Biochemist: The target is a GGDEF domain-containing protein from Caldifermentibacillus hisashii: MMLDIDYFKSINDQYGHQSGNEILIQMSDLLREIVGNRGTLTRYGGEEFIIILPDVKKEEAIQMGESIRQTIENFSFYMHDNLADERKTISTKITVSIGVASAPADTDNAISLIRYADRALYLGAKRVGRNKVAEKSFLAI

The starting antibody Fv, numbered sequentially along its heavy (HC) and light (LC) chains, is: VH: QVQLVQSGAEVKKPGASVKVSCKASGYNVTGSFIHWVRQAPGQRPEWMGWIYLRKDTKKYSQKFQDRVNLTRDTSASTVFMELINLRFEDTAIYYCIRLPWAEPWGQGTLVTVSS VL: EIVLTQSPLSLPVTLGQPASISCRSSQDFVDLNGITYLNWFQQRPGQSPRRLIYKASTLDSGVPDRFSGSGSGTDFTLRISRVEAEDIGVYYCMQNTAMIATFGQGTRLEIK

Structure prediction before any mutation:
Amino acid sequence: MMLDIDYFKSINDQYGHQSGNEILIQMSDLLREIVGNRGTLTRYGGEEFIIILPDVKKEEAIQMGESIRQTIENFSFYMHDNLADERKTISTKITVSIGVASAPADTDNAISLIRYADRALYLGAKRVGRNKVAEKSFLAI
Amino acid sequence: QVQLVQSGAEVKKPGASVKVSCKASGYNVTGSFIHWVRQAPGQRPEWMGWIYLRKDTKKYSQKFQDRVNLTRDTSASTVFMELINLRFEDTAIYYCIRLPWAEPWGQGTLVTVSS
Amino acid sequence: EIVLTQSPLSLPVTLGQPASISCRSSQDFVDLNGITYLNWFQQRPGQSPRRLIYKASTLDSGVPDRFSGSGSGTDFTLRISRVEAEDIGVYYCMQNTAMIATFGQGTRLEIK
Repeated sequence: MMLDIDYFKSINDQYGHQSGNEILIQMSDLLREIVGNRGTLTRYGGEEFIIILPDVKKEEAIQMGESIRQTIENFSFYMHDNLADERKTISTKITVSIGVASAPADTDNAISLIRYADRALYLGAKRVGRNKVAEKSFLAI
Repeated sequence: QVQLVQSGAEVKKPGASVKVSCKASGYNVTGSFIHWVRQAPGQRPEWMGWIYLRKDTKKYSQKFQDRVNLTRDTSASTVFMELINLRFEDTAIYYCIRLPWAEPWGQGTLVTVSS
Repeated sequence: EIVLTQSPLSLPVTLGQPASISCRSSQDFVDLNGITYLNWFQQRPGQSPRRLIYKASTLDSGVPDRFSGSGSGTDFTLRISRVEAEDIGVYYCMQNTAMIATFGQGTRLEIK
């Protein structure tokens, strides 16, 4: 799975990059809690995470992705307003977009697997409203 | 590798409150979510809630949300469970637990509510 | 909320014989997600619960291979191929969907 934080740039622009980093730390802790023994969590880029689920069918991965999305949507994130005159703690809600690809169903190559999940994320979730889980077959339409 | 050490047993009267501590030690546990579970004699474990150690994010069971308060001291790697307005049925062993639920639970804190 | 119902609640067995404990879910986490979140715990007398199995069928580290888990949908089973004296205790199924934990009523395993 490829996961990207929705509207992360807006958090940085409104509250500063230090606030964005607080969100990333909390997201990382939360994803580690949710994934547990079921797989491996890796940060792929600034606001992107990769979740590898060994021995999990594509349908199971999509359902786990939806569980992750809902758990994050309901989680209260805390940050400081680092651009305000008085440093305040702010509670905020964050959503994520998730793209799912599976081996061998979509590809048998690790690099292509990441690329397919990223395209599913971009075209199937981020461009169609965000806060969604998308898969490669979504792109055939 | 991570160890959870709880405060000692307590005896309370009905209507009182109790505050149980749970200190995490071992490697860095600041990113942890600490769950609280109680087990009355002869009954199943009941989940009470969790608290996130790094920030003030928490979730309570509906059954306990009006009487439980979870707090934290991040600098001491310690969380606290406070249960108010104690009743006889609150007599139980209270445990703190960390992911992946396979690690040893806290040793448990017996809270006895008796007149 | 998801309710887990165990049967039997009391299970007397003869040493060396097999034992089987059932856990049923009240709700629809039973698709593929239920398998991912289902655990089995053993609680020996005077001890805290210990996880035996996670993901319905994955044996935890250090757990004897006479324990096995199976199931799908609403129905899950813990099996002990040959019961030993050390297996006395209460067995719980447990699920932790959305960071909320719920336990079954428990099955007390006793030696005849």

Structural biologist: All structures and binding effects here are computed predictions, not laboratory measurements.

Biochemist: The first variant combines HC R54K with LC Y37L and Y54T. The arginine touches target I25 and salt-bridges D29; the tyrosines meet target R38 and N37, respectively. Predict which way affinity shifts.

Structural biologist: Downward; it likely drops sharply. No reliable binding arrangement emerges, so the responsible replacement is unclear.

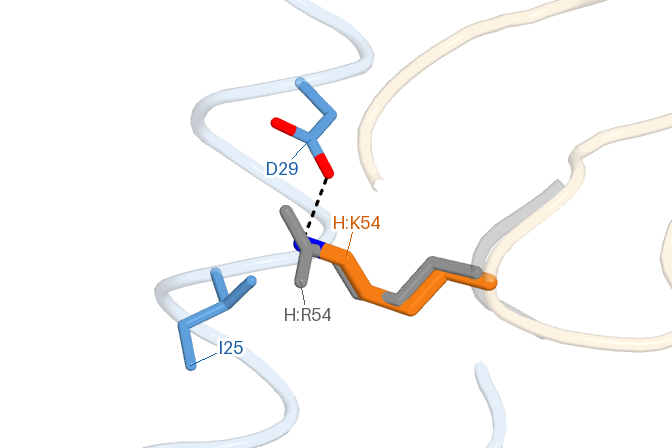
HC R54K beside target I25 and D29, with the old side chain gray, the new orange and target residues blue. Dashes in these pictures mark polar contacts in a single prediction; the description keeps to bonds found in a majority of the models.

Biochemist: HC D56 hydrogen-bonds through its backbone to target Y78, LC Y37 touches target R38, and LC T97 has no steady partner. True or false: HC D56G with LC Y37F and T97I would boost affinity.

Structural biologist: False; predicted affinity falls steeply, and the antibody's placement becomes uncertain. Glycine might loosen its loop, but that effect isn't isolated.

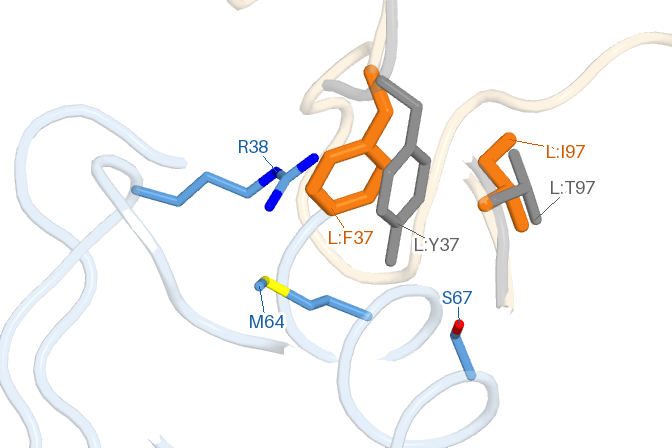
LC Y37F and T97I with target R38, M64 and S67.

Biochemist: HC F33 and LC M99 both lie against target L30 and E33, while LC L32 makes no lasting contact. How does HC F33Y with LC L32I and M99N change affinity?

Structural biologist: It probably lowers it greatly, leaving no dependable complex. Added polarity may suit the greasy patch around target L30 poorly.

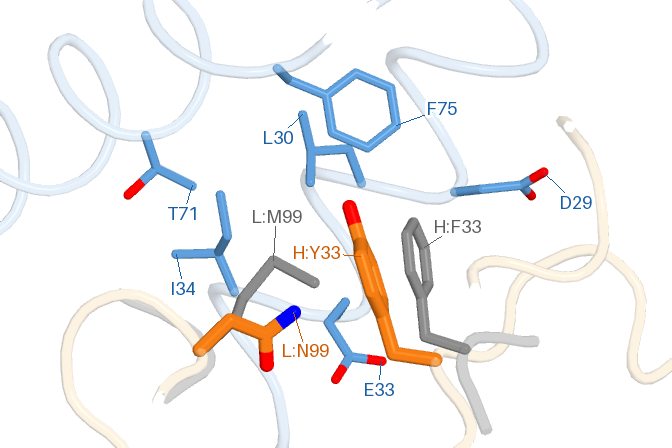
HC F33Y and LC M99N with target L30, E33, I34 and F75.

Biochemist: LC V30 has no regular partner, and LC N33 rests against target Q63. Will binding be less tight after LC V30N and N33I?

Structural biologist: No, it's predicted to be tighter, making this the incumbent, the design we build on. LC N30 has no steady contact and LC I33 only grazes target S67, so these contacts don't explain the gain.

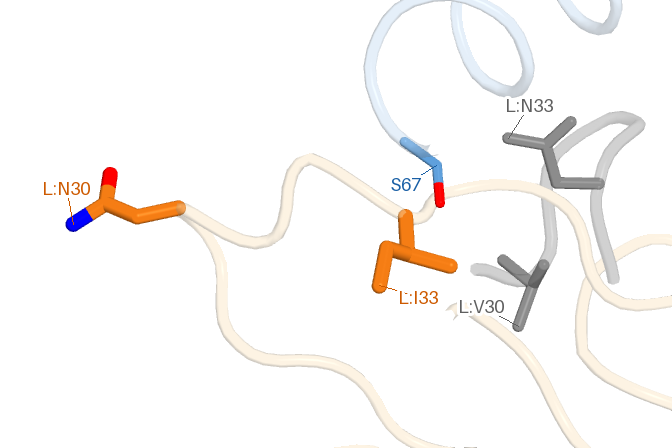
LC N33I and V30N with target S67.

Biochemist: LC I35 brushes target E60, and LC K55 brushes target N37 and R38. Which way do LC I35H and K55Y shift affinity?

Structural biologist: Downward; it likely drops. The histidine finds no stable partner, while the tyrosine hydrogen-bonds to the target backbone at V35, N37 and R38. Losses elsewhere, including LC M99 against target I34, may outweigh those bonds.

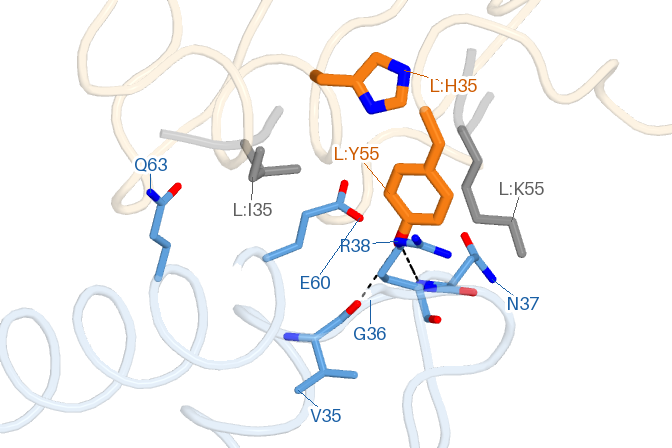
LC K55Y and I35H with target V35, N37, R38 and E60.

Biochemist: LC G34 skims target Q63, LC K55 target N37 and R38, and LC A98 target S67 and T71. True or false: LC G34S, K55I and A98S would boost affinity.

Structural biologist: False; modelled affinity goes far down. The isoleucine meets target R38, but the antibody shifts, losing packing at target E33, I34 and S76. That displacement may be the cost.

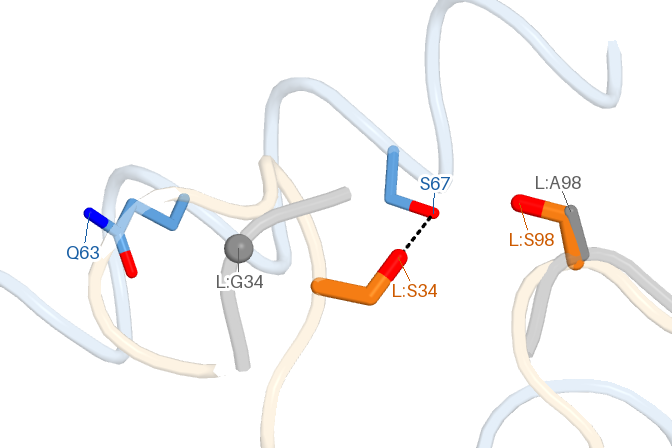
LC G34S and A98S with target Q63 and S67.

Biochemist: HC K55 salt-bridges target E22 and touches Q26 and Y78; LC I33 grazes target S67. How do HC K55T and the reversion LC I33N change affinity?

Structural biologist: They probably lower it. The asparagine packs against target S67, and the threonine keeps Q26 and Y78 but loses the salt bridge. Neighboring hydrogen bonds to target S76 and Y78 also disappear, perhaps contributing.

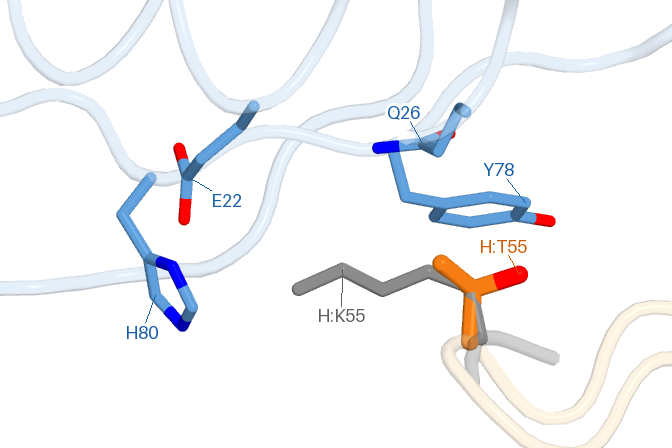
HC K55T with target E22, Q26 and Y78.

Biochemist: HC R54 pairs with target D29, while HC L99 and LC N96 lightly touch target E33 and R38, respectively. Will binding be less tight after HC R54W and L99Y with LC N96T?

Structural biologist: Yes, far less tight by prediction, with no trustworthy placement. Losing the salt bridge and adding two bulky rings are both plausible causes.

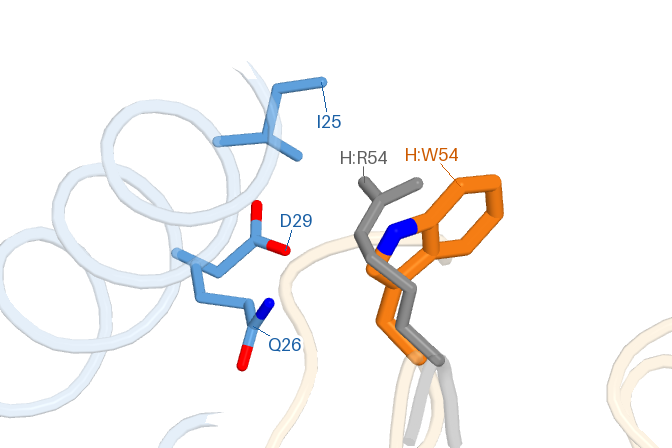
HC R54W with target I25, Q26 and D29.

Biochemist: Next come HC N28D, K55T and T57Q. The old asparagine brushes target R32, the lysine pairs with target E22, and the threonine contacts target F75 and S76. Predict the direction.

Structural biologist: Upward; affinity likely rises, and this becomes the incumbent. HC Q57 preserves the packing and a hydrogen bond to target S76's backbone, HC T55 touches target Q26 and Y78, and HC D28 has no steady partner. The bridge to target E22 appears dispensable here, but the contacts leave the improvement unexplained.

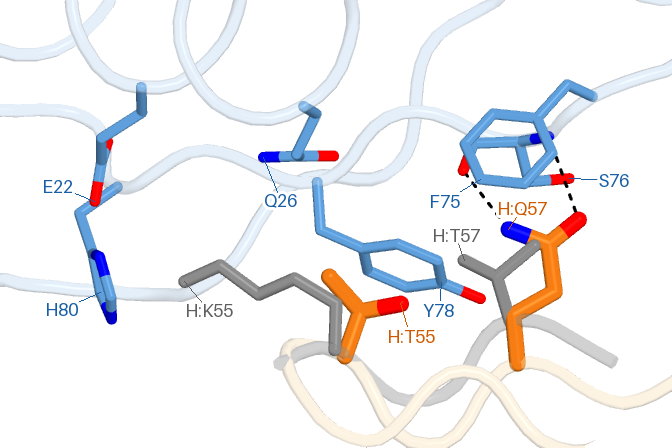
HC T57Q and K55T with target E22, Q26, F75, S76 and Y78.

Biochemist: HC P100 now lacks steady contacts, LC Y37 touches target R38 and hydrogen-bonds to S67, and LC N96 grazes target R38. True or false: HC P100A with LC Y37F and N96D would boost affinity.

Structural biologist: True, predicted affinity goes up, and all three join the incumbent. HC A100 bonds backbone to backbone with target N37, LC F37 nestles against target I34, R38, M64 and S67, and LC D96 salt-bridges target R38. A backbone freed from proline, nonpolar packing and charge pairing could each help. LC Y37F also appears in the much poorer second variant, so its companions seem to matter.

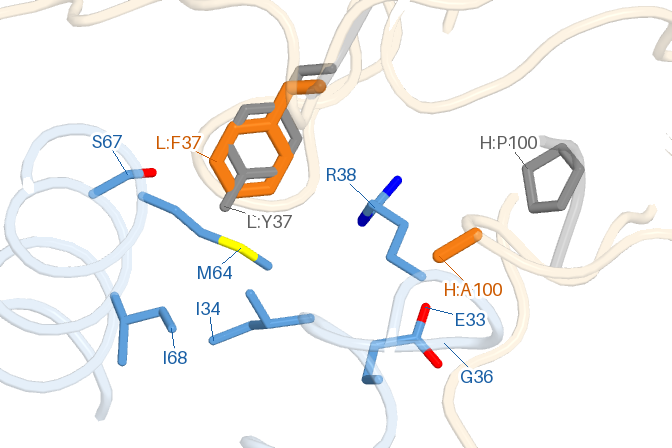
LC Y37F and HC P100A with target I34, R38, M64 and S67.

Biochemist: HC L99 just reaches target E33, as LC I33 and G34 do target Q63. How does HC L99K with LC I33V and G34R change affinity?

Structural biologist: It probably leaves it about unchanged, so the incumbent stays. The arginine bonds to target Q63's backbone, but the lysine only skims target E33, and HC A100 loses its bond to target N37. Gains and losses may cancel.

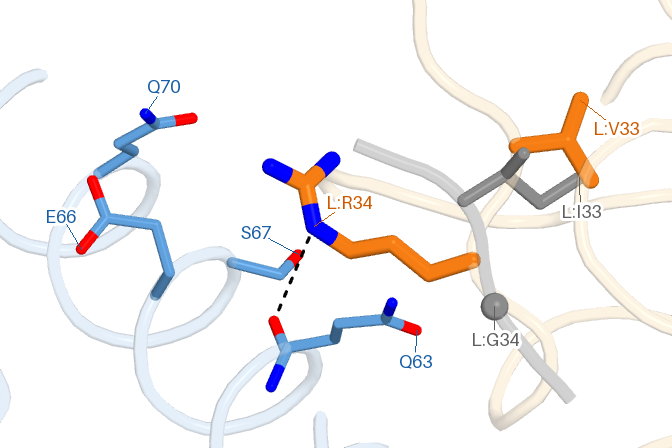
LC G34R and I33V with target Q63 and S67.

Biochemist: HC Y52 contacts target Q26 and F75 and hydrogen-bonds to D29. LC L32 has no consistent partner, and LC I35 touches target E60. Will binding be less tight after HC Y52R with LC L32F and I35M?

Structural biologist: Yes, it's expected to weaken. The LC positions change little in their contacts, while the arginine holds only target Q26. It presumably cannot replace a ring that spans three target residues.

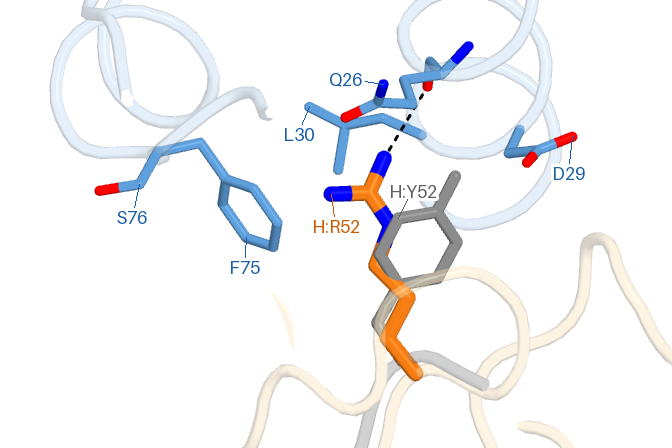
HC Y52R with target Q26, D29 and F75.

Biochemist: HC R54 pairs with target D29, HC T55 touches target Q26 and Y78, and HC L99 skims target E33. Predict the direction for HC R54K, T55Q and L99D.

Structural biologist: Downward; affinity likely plunges, and no convincing complex forms. Aspartate may repel target E33. Also, all three variants replacing HC R54 lose reliable placement, suggesting that arginine matters, although it never changes alone.

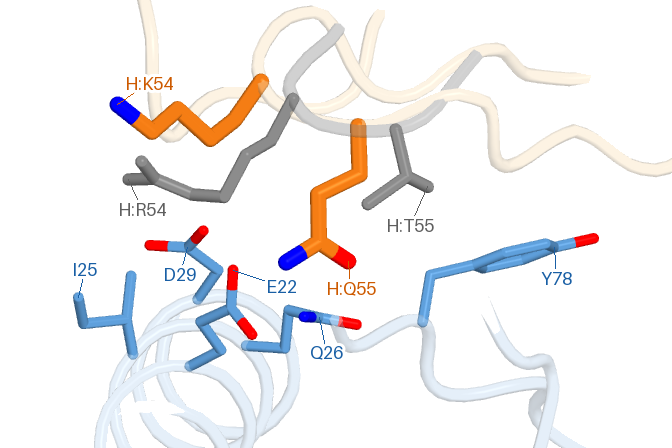
HC R54K and T55Q with target I25, Q26, D29 and Y78.

Biochemist: HC A100 bonds to target N37, LC Y54 covers target N37 and R38, and LC K55 bonds to the target backbone at R38 and P54. True or false: HC A100N with LC Y54L and K55Y would boost affinity.

Structural biologist: False; computed affinity goes down. The asparagine adds hydrogen bonds to target E33, I34 and R38, but the leucine loses target N37 and the tyrosine loses target P54. The new bonds may not repay those losses and the cost of shedding water.

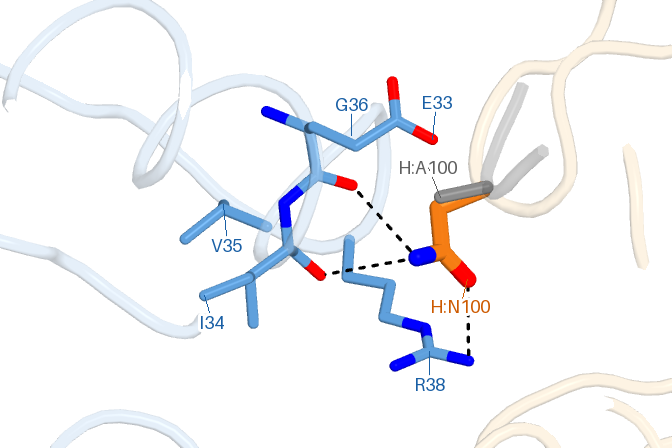
HC A100N with target E33, I34 and R38.

Biochemist: HC T55 touches target Q26 and Y78; LC F37 touches target I34, R38, M64 and S67. How do HC T55A and LC F37M change affinity?

Structural biologist: They probably lower it. Alanine retains only target Y78, and methionine only target R38 and M64. Thinner packing at either site could be responsible.

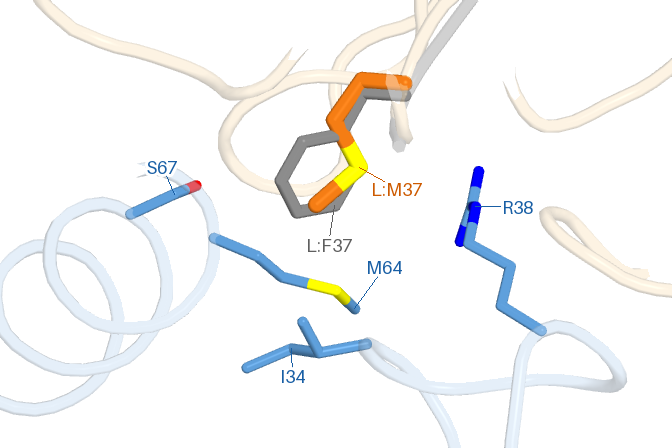
LC F37M with target I34, R38, M64 and S67.

Biochemist: HC G31 grazes target D29, and LC T36 sits against target V56 and M64. Will binding be less tight after HC G31S and LC T36L?

Structural biologist: No, about equally tight in the predictions, so neither is kept. The serine still only grazes target D29. The leucine adds contact with target E60 and a backbone bond to R38, without evident benefit.

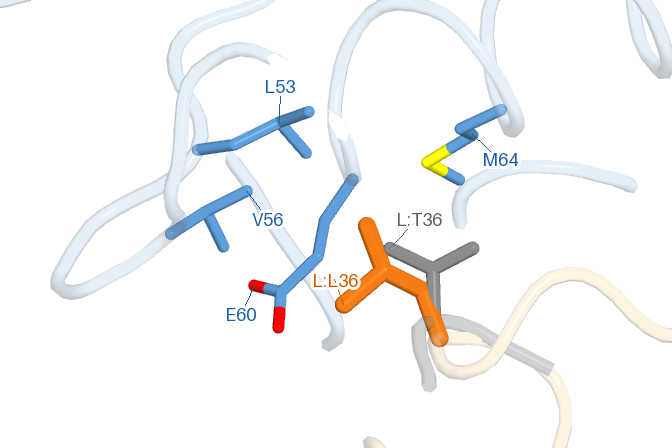
LC T36L with target V56, E60 and M64.

Biochemist: HC F33 lies against target D29, L30, E33 and F75, while LC K55 bonds to the target backbone at R38 and P54. Which way do HC F33H and LC K55F shift affinity?

Structural biologist: Downward; it likely drops. Histidine loses target D29 and F75, while phenylalanine trades hydrogen bonds for packing against target L53, V56 and M64. Target E33 gains a salt bridge with HC R98 but loses its bond to HC H35. The losses seem to dominate.

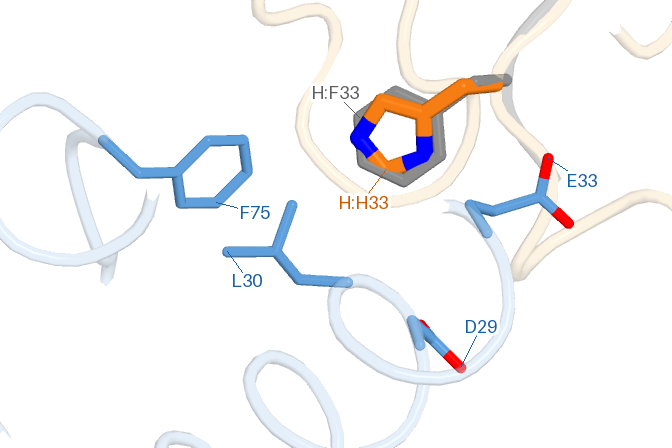
HC F33H with target D29, L30, E33 and F75.

Biochemist: Which design comes out best overall?

Structural biologist: The tenth variant, predicted to bind far better than the start, with a confidently modelled interface. It carries HC N28D, K55T, T57Q and P100A, plus LC V30N, N33I, Y37F and N96D: VH: QVQLVQSGAEVKKPGASVKVSCKASGYDVTGSFIHWVRQAPGQRPEWMGWIYLRTDQKKYSQKFQDRVNLTRDTSASTVFMELINLRFEDTAIYYCIRLAWAEPWGQGTLVTVSS VL: EIVLTQSPLSLPVTLGQPASISCRSSQDFNDLIGITFLNWFQQRPGQSPRRLIYKASTLDSGVPDRFSGSGSGTDFTLRISRVEAEDIGVYYCMQDTAMIATFGQGTRLEIK

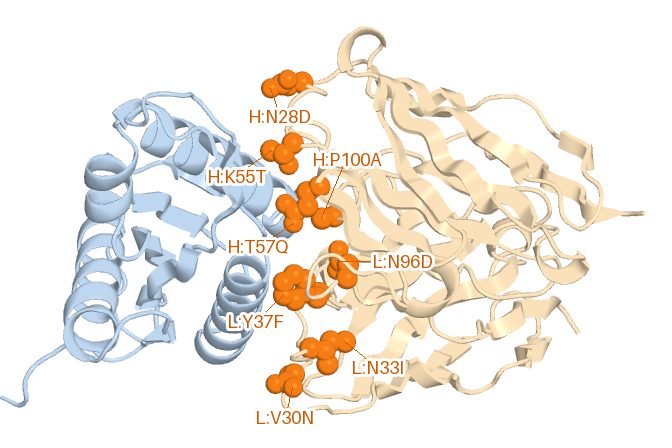
The final complex, with the target pale blue, the binder pale orange and side chains differing from the start as orange spheres.

Biochemist: What does this target want from a binder?

Structural biologist: The predictions favor aromatic and nonpolar side chains over target L30, I34, M64 and F75, supplied by HC F33, W50 and Y52 and LC F37 and M99. Around these, they favor matched polar partners: HC R54 for target D29, HC H35 for target E33, and LC D96 for target R38. Backbone bonds complete the fit, from a small HC A100 to target N37, from HC Q57 to target S76, and from LC K55 to target R38 and P54.

They argue against replacing HC R54 or LC K55, putting more polar residues at HC F33, HC Y52 or LC M99, and removing the rings of LC F37 or Y54. Because replacements always come in groups, each preference is an inference, and extra contacts alone don't ensure tighter predicted binding.